Changing a nanobody against the ENTH domain of epsin-1

The surface this nanobody covers on the ENTH domain of human epsin-1 combines a loop bearing a tryptophan and two prolines, a short run of serines, and the faces of neighbouring helices. All structures and changes in binding described here are computed predictions, and none has been measured.

Target sequence: NIVHNYSEAEIKVREATSNDPWGPSSSLMSEIADLTYNVVAFSEIMSMIWKRLNDHGKNWRHVYKAMTLMEYLIKTGSERVSQQCKENMYAVQTLKDFQYVDRDGKDQGVNVREKAKQLVALLRDEDRLREER

Starting nanobody: QVQLVESGGGLVQPGGSLRLSCAASGFTFSEDFMNWVRQPPGKGLEWVSGIWADSGLPVYADSVEGRFTIIRDNDKKMVYLQMTSLKTEDTAVYYCAKDVYYDPSLGELRLKHEGQGTQVTVSS

Here is the predicted structure of the unmutated complex.
Amino acid sequence: NIVHNYSEAEIKVREATSNDPWGPSSSLMSEIADLTYNVVAFSEIMSMIWKRLNDHGKNWRHVYKAMTLMEYLIKTGSERVSQQCKENMYAVQTLKDFQYVDRDGKDQGVNVREKAKQLVALLRDEDRLREER
Amino acid sequence: QVQLVESGGGLVQPGGSLRLSCAASGFTFSEDFMNWVRQPPGKGLEWVSGIWADSGLPVYADSVEGRFTIIRDNDKKMVYLQMTSLKTEDTAVYYCAKDVYYDPSLGELRLKHEGQGTQVTVSS
Repeated sequence: NIVHNYSEAEIKVREATSNDPWGPSSSLMSEIADLTYNVVAFSEIMSMIWKRLNDHGKNWRHVYKAMTLMEYLIKTGSERVSQQCKENMYAVQTLKDFQYVDRDGKDQGVNVREKAKQLVALLRDEDRLREER
Repeated sequence: QVQLVESGGGLVQPGGSLRLSCAASGFTFSEDFMNWVRQPPGKGLEWVSGIWADSGLPVYADSVEGRFTIIRDNDKKMVYLQMTSLKTEDTAVYYCAKDVYYDPSLGELRLKHEGQGTQVTVSS
């Protein structure tokens, strides 16, 4: 068994993308955005975000919150965030096809698909991205 | 400076309705997930409902789903909680919040910024 000790940056991202019923606060997202300017923290943050984006099914909140955080960091964090997201645009685009229907028959996947459309549009609009920064 | 001002509480009989309001200022309201939490008499805070900023997607605690409706108005910087089919167990002080977190050292929910709250009393 491997015991994994998460760094400060990883702990914050895990909190921001948790299965808790409430969404991440802007305060927490702002702290993460500040950390994106540190090279080591940036790598840890992005790796954790991509890991959460690859979740599926009942963990759709991980995916939804990871996109929310990614969007926030694109607007307020290091420019390396948007650069990495653009380099991996296809991974973001696949979330437009995310599928999950919960036990009550409710299509929770629609929330992920709609957020993915917004995120792709933001990444393609360079002028808008600069204005929001 | 973050300010949250709750209103609309009162005394109501079981089965009744109330609409709570929260006026927000001092932060970029349109970017924040907004919450209603409540504190029943002699108990800790209990999360009731929240609403996403971008999508407007509402979420509810199991105990209130189907009875309560959360609404946000980003232009007016307002959050509302429409409560129907009220029960005596809904009696509590209701708070609007943007920063909800779990404090593991105390084992309870906490708010970074608190208004005065608004009292809801459901009694015969």

Numbering runs sequentially along each chain and follows no antibody scheme. Residues belong to the nanobody unless identified as the target's. Each candidate is made from, and compared with, the template, meaning the best design so far.

1. What verdict does R110K get for binding the target? Neutral; predicted binding is flat. Neither arginine nor lysine makes a lasting contact with the target from this position, and the positive charge is preserved, so the interface probably has little to respond to. The starting design remains the template.

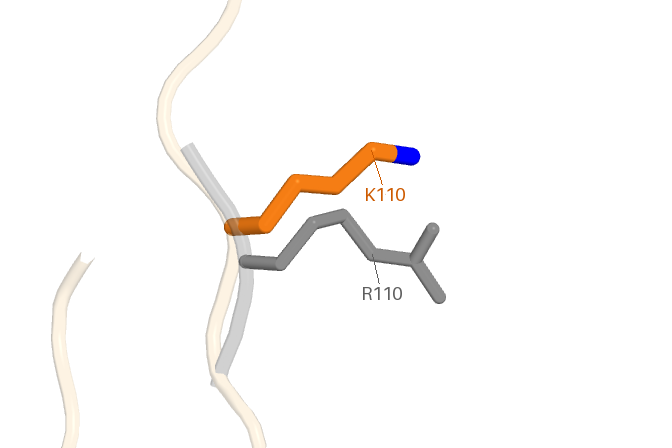
R110K, with no target residue near enough to draw; close-ups show the old side chain in gray, the new one in orange and target residues in blue. Dashes in these pictures mark polar contacts in a single prediction; the text follows the consensus of the predictions, so the two can differ.

2. How does F33S alter predicted affinity? It probably lowers it. The F33 ring lies against W22 and G23 in the target's loop, whereas serine reaches only the glycine. W52 gains contacts with that loop, but D32 loses part of its hold on target S26. A small polar side chain seems a poor substitute for a ring against tryptophan, and F33 stays.

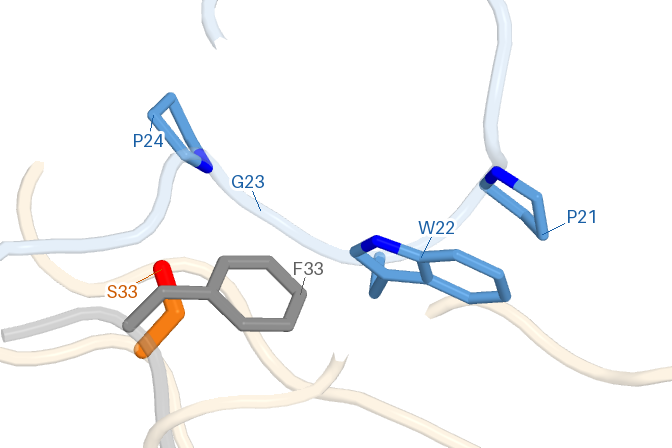
F33S beside target P21, W22, G23 and P24.

3. Is the W52F candidate expected to bind less well than the template? No, it is predicted to bind better. W52 touches target G23, P24, Y64, K65 and T68. Phenylalanine keeps only target G23 and Y64, while L57 gains contact with target W60. The smaller ring may fit more comfortably between loop and helix, letting its neighbours settle. W52F enters the template.

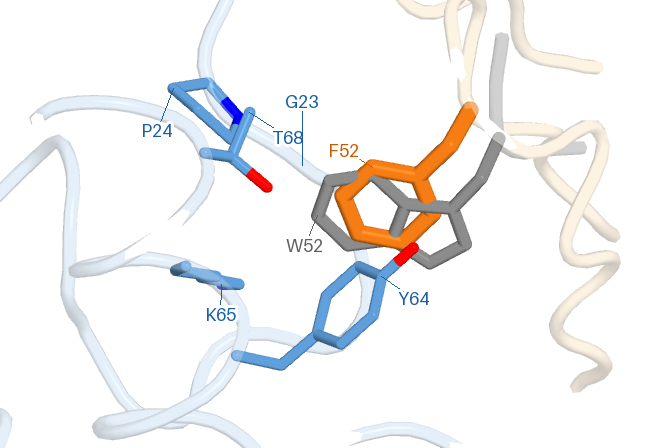
W52F among target G23, P24, Y64, K65 and T68.

4. What happens to binding with N35I? It is predicted to weaken. Both asparagine and isoleucine only graze target W22, but the V100 backbone loses a hydrogen bond to that tryptophan, and D32 sits less closely against target S26. The branched, nonpolar side chain may disturb the residues around it. N35 is retained.

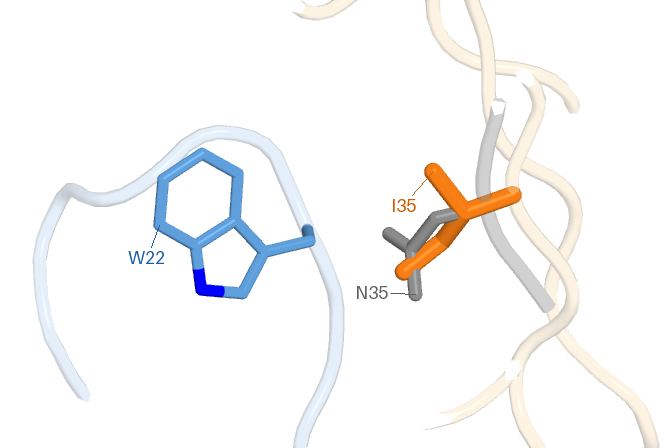
N35I near target W22.

5. What is the verdict on D32E? Neutral; computed binding holds level. Like aspartate, glutamate rests against target S26 and hydrogen-bonds to it, backbone included, so the extra length appears tolerable. Elsewhere, F52 gains contact with target K65 and D99 loses its hydrogen bond to target S25. The template keeps D32.

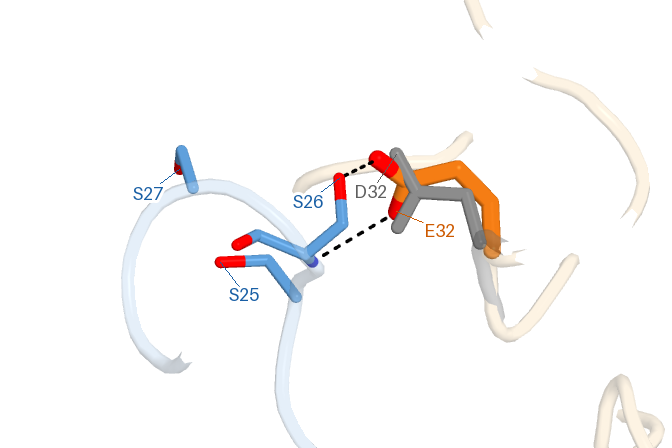
D32E beside target S25, S26 and S27.

6. How does F33Y affect modelled affinity? It probably lowers it. Tyrosine keeps the contacts with target W22 and G23 and adds a hydrogen bond to the backbone of target P21. However, the nanobody shifts, and despite other new contacts D32 loses its whole grip on target S26. Accommodating the hydroxyl seems to cost more than it returns, and the change is dropped.

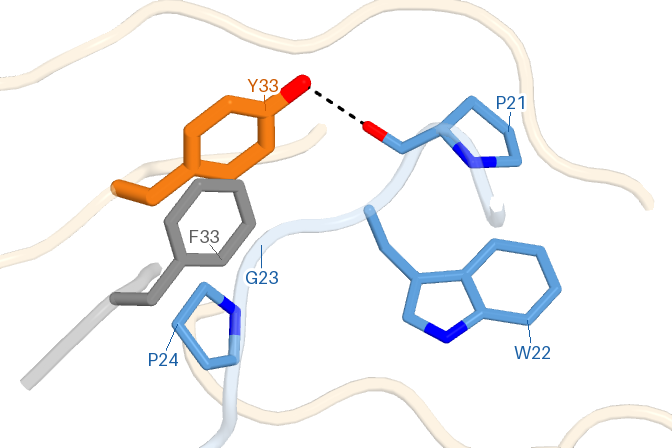
F33Y beside target P21, W22, G23 and P24.

7. Does the L57P candidate bind less well than the template? No, it is predicted to bind about as well. Proline meets target W60, Y64 and N111 just as leucine does, suggesting that either nonpolar side chain can cover this largely aromatic patch. A hydrogen bond to target Y64 passes from S55 to D54. L57 stays.

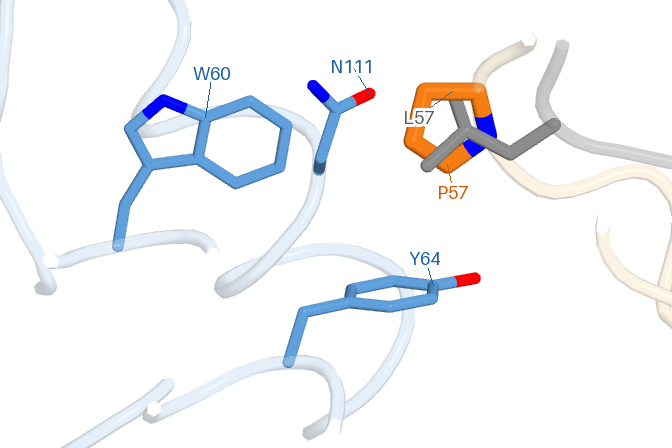
L57P with target W60, Y64 and N111.

8. What happens if we go with D32H+F33N? Predicted binding gets far weaker. In the template, these positions hydrogen-bond to target S26 and cover target W22 and G23. The candidate cannot be placed reliably on the target, so its contacts are unknown. Losing carboxylate and phenyl ring together is a plausible cause, though their shares cannot be separated. Neither change is kept.

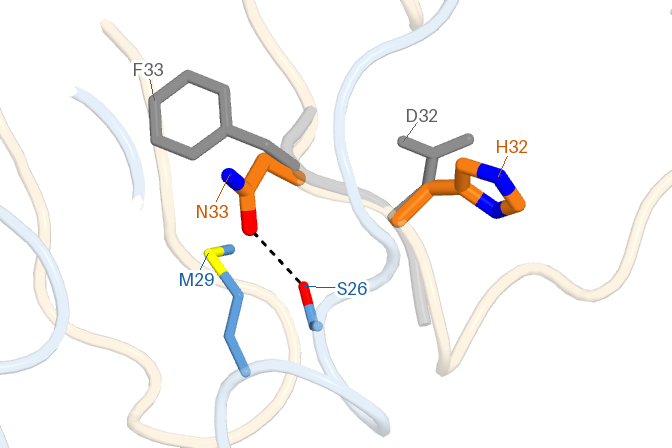
D32H+F33N with target S26 and M29, the old binder overlaid on the new pose.

9. What verdict does D32T earn? Strongly unfavourable; predicted binding falls a long way. Threonine merely brushes target S26 and makes none of aspartate's hydrogen bonds, perhaps because its short, uncharged side chain cannot stand in for a carboxylate. F52 also loses target G23, and a new salt bridge from E31 to target K75 evidently does not compensate. D32 remains.

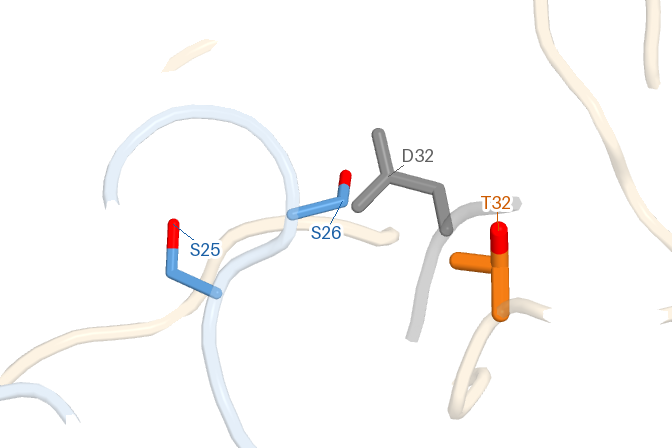
D32T beside target S25 and S26.

10. How does F33L+F52V change affinity? It is expected to lower it greatly. The template's two rings meet target W22, G23 and Y64 between them, while the candidate has no dependable placement. Leucine and valine are both hydrophobic, which suggests that size or flat shape matters at one or both positions. Both phenylalanines stay.

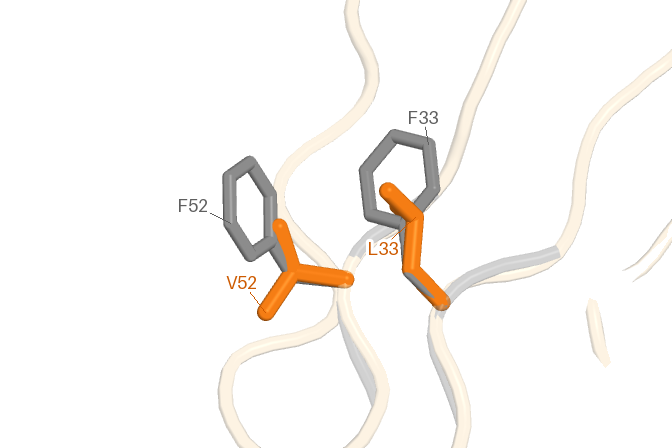
F33L+F52V, the old binder overlaid on the new pose, with no target residue near enough to draw.

11. Does the D54L+D99Y candidate bind less well than the template? Yes, according to the prediction. Leucine removes an acid from beside target E71, but gives up the salt bridge to target K115 and only skims target K75. Tyrosine trades the D99 hydrogen bond with target S25 for one with target E15, and lies against target E15, S25 and L28. The lost polar pairings may outweigh these gains, but either change could be responsible. Both are discarded.

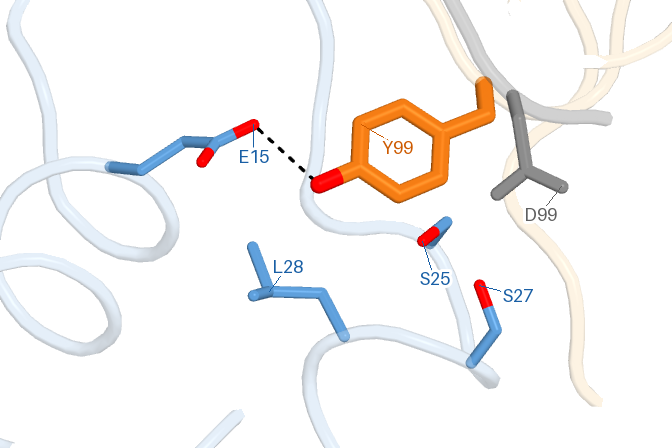
D99Y among target E15, S25, S27 and L28.

12. What happens to binding with Y101H? It is predicted to improve slightly. Tyrosine makes only glancing contact with target W22, and histidine is similarly peripheral, brushing target E15 as well. Such faint contacts do not explain the small gain. Y101H joins W52F in the template.

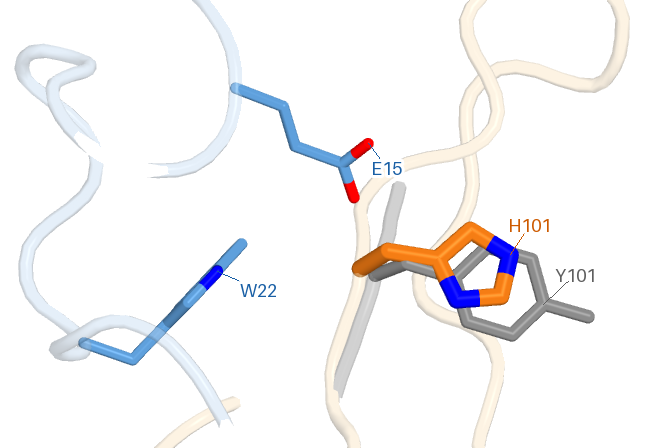
Y101H near target E15 and W22.

13. What verdict would you give E31Y? Neutral; modelled binding is flat. Glutamate lightly touches target S26, M29 and Y72, whereas tyrosine settles against target Y72. F52 and D54 gain contacts too, but E65 loses its salt bridge to target K106. The gains and the loss may cancel, and E31 stays.

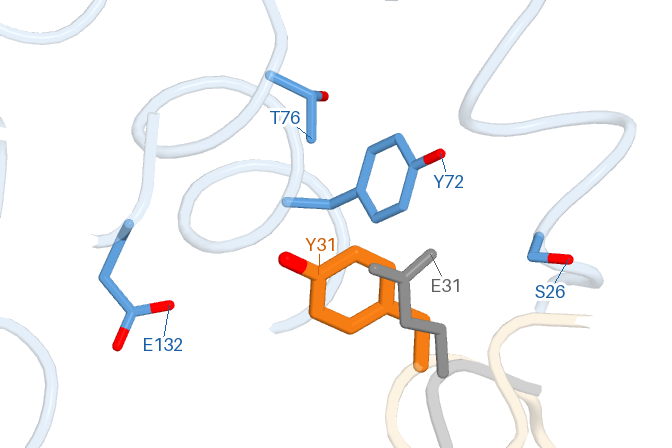
E31Y with target S26, Y72, T76 and E132.

14. How does E31D+D32E affect predicted affinity? It probably leaves it unchanged. Position 31 remains marginal, now just grazing target S26, and glutamate at 32 again preserves the hydrogen bonds to that serine. F52 gains target K65 while E65 loses target K106. This supports the idea that either acid serves at 32. The template is unaltered.

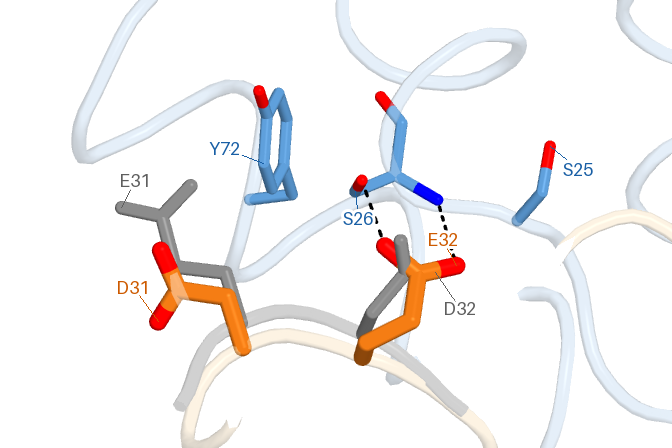
E31D+D32E with target S25, S26 and Y72.

15. Does the D32H+F33T candidate bind less well than the template? Yes, it is predicted to bind far less well. The side chains that hold target S26, W22 and G23 are both replaced, and no trustworthy arrangement of the complex emerges. As in candidate 8, removing acid and phenyl ring together appears too much for the interface. Neither change goes forward.

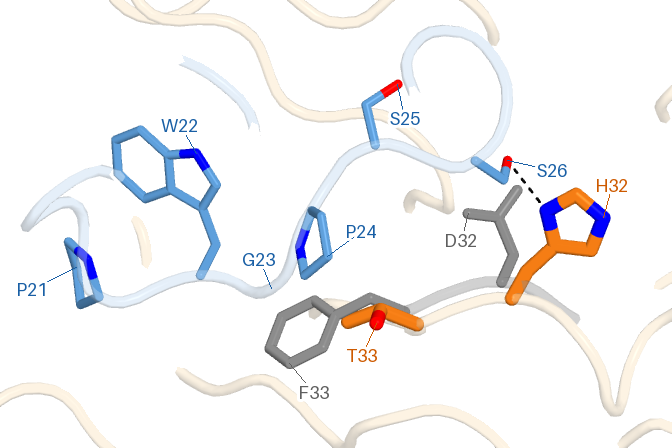
D32H+F33T beside the target stretch from P21 to S26.

16. What happens if we choose E31D+H101Y? Computed binding gets weaker. Both positions touch the target only faintly before and after, with 31 withdrawing from target M29 and Y72, and 101 from target E15. Undoing the slightly helpful Y101H may contribute, although E31D is not tested alone. The E65 salt bridge to target K106 disappears, but it also does so in neutral candidates, so the contacts leave this result unexplained. The template stands.

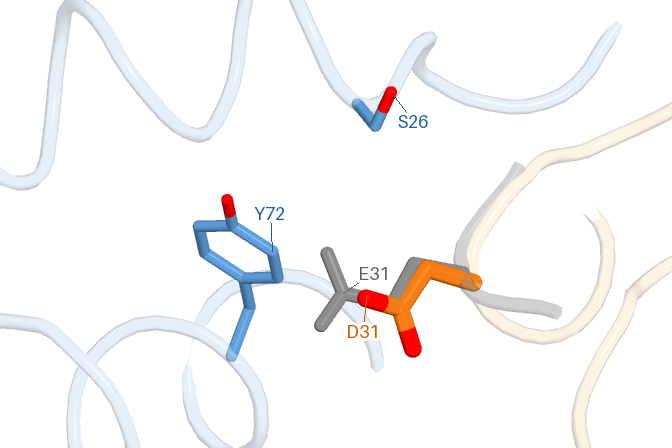
E31D near target S26 and Y72.

17. What is the verdict on P58R+R110K? Favourable; predicted binding goes up. Neither position has a persistent target contact before or after. F52 gains contact with target T68, while S55 loses its hydrogen bond to target Y64. Since R110K alone is neutral in the starting design, replacing proline may be what helps, perhaps by freeing the backbone beside L57, but P58R is not tested alone. Both changes enter the template.

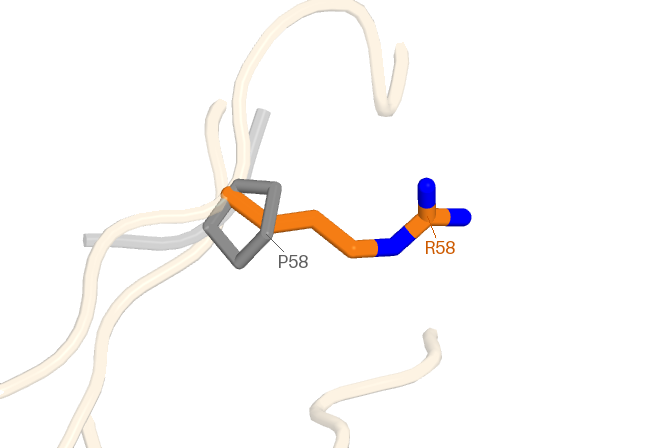
P58R, with no target residue near enough to draw.

18. How does F33D change affinity? It is predicted to lower it sharply. The ring that covers target W22 and G23 gives way to a small charged group, and the nanobody no longer has a reliable position on the target. Aspartate is costly to take out of water and probably offers the tryptophan little in return. F33 is kept.

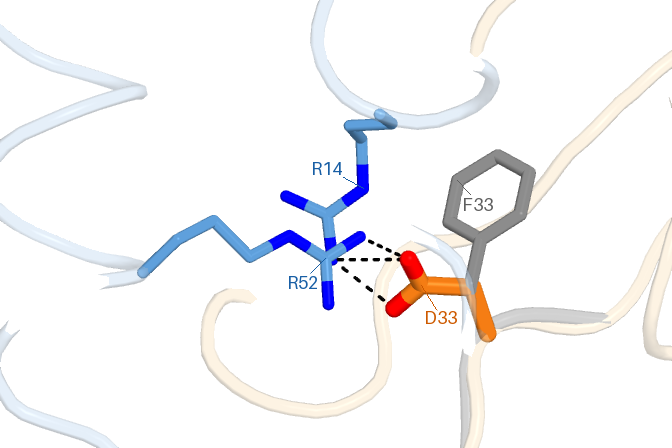
F33D with target R14 and R52, the old binder overlaid on the new pose.

The best design is candidate 17, which carries W52F+P58R+Y101H+R110K. It is predicted to bind far better than the starting nanobody, and its interface is modelled with moderate confidence.

Final sequence: QVQLVESGGGLVQPGGSLRLSCAASGFTFSEDFMNWVRQPPGKGLEWVSGIFADSGLRVYADSVEGRFTIIRDNDKKMVYLQMTSLKTEDTAVYYCAKDVHYDPSLGELKLKHEGQGTQVTVSS

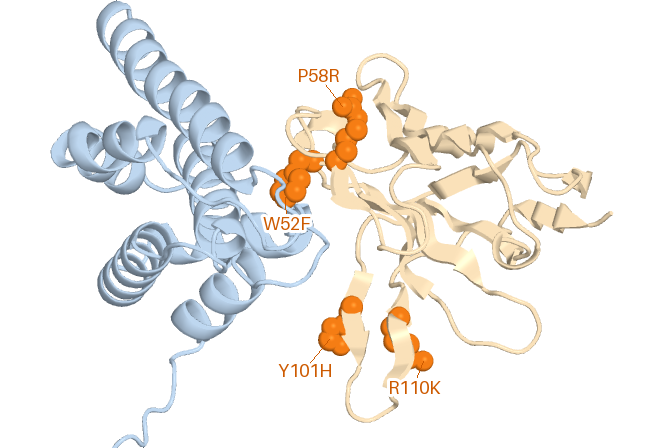
The whole final complex, with the target in pale blue, the binder in pale orange and side chains that differ from the start as orange spheres.

The predictions favour a binder that holds the target's loop and adjoining serines together. That means an acid at 32, aspartate or glutamate, to hydrogen-bond with target S26, and phenylalanine at 33 against target W22 and G23. W47, V100, Y102 and L109 complete the nonpolar surroundings of that tryptophan, while K98 and D99 hydrogen-bond to target S27 and S25 respectively.

Toward the helices, they favour phenylalanine over tryptophan at 52, against target G23, Y64 and T68, and accept leucine or proline at 57. D54 and E65 supply salt bridges to target K115 and K106. Away from the main contacts, position 31 tolerates tyrosine, histidine is slightly preferred at 101, and P58R+R110K is favoured as a pair.

The predictions argue against threonine at 32, serine, aspartate or even tyrosine at 33, isoleucine at 35, and the pairs D32H+F33N, D32H+F33T, F33L+F52V and D54L+D99Y. On this surface, extra contacts seem a poor trade for the hold on target W22 and S26.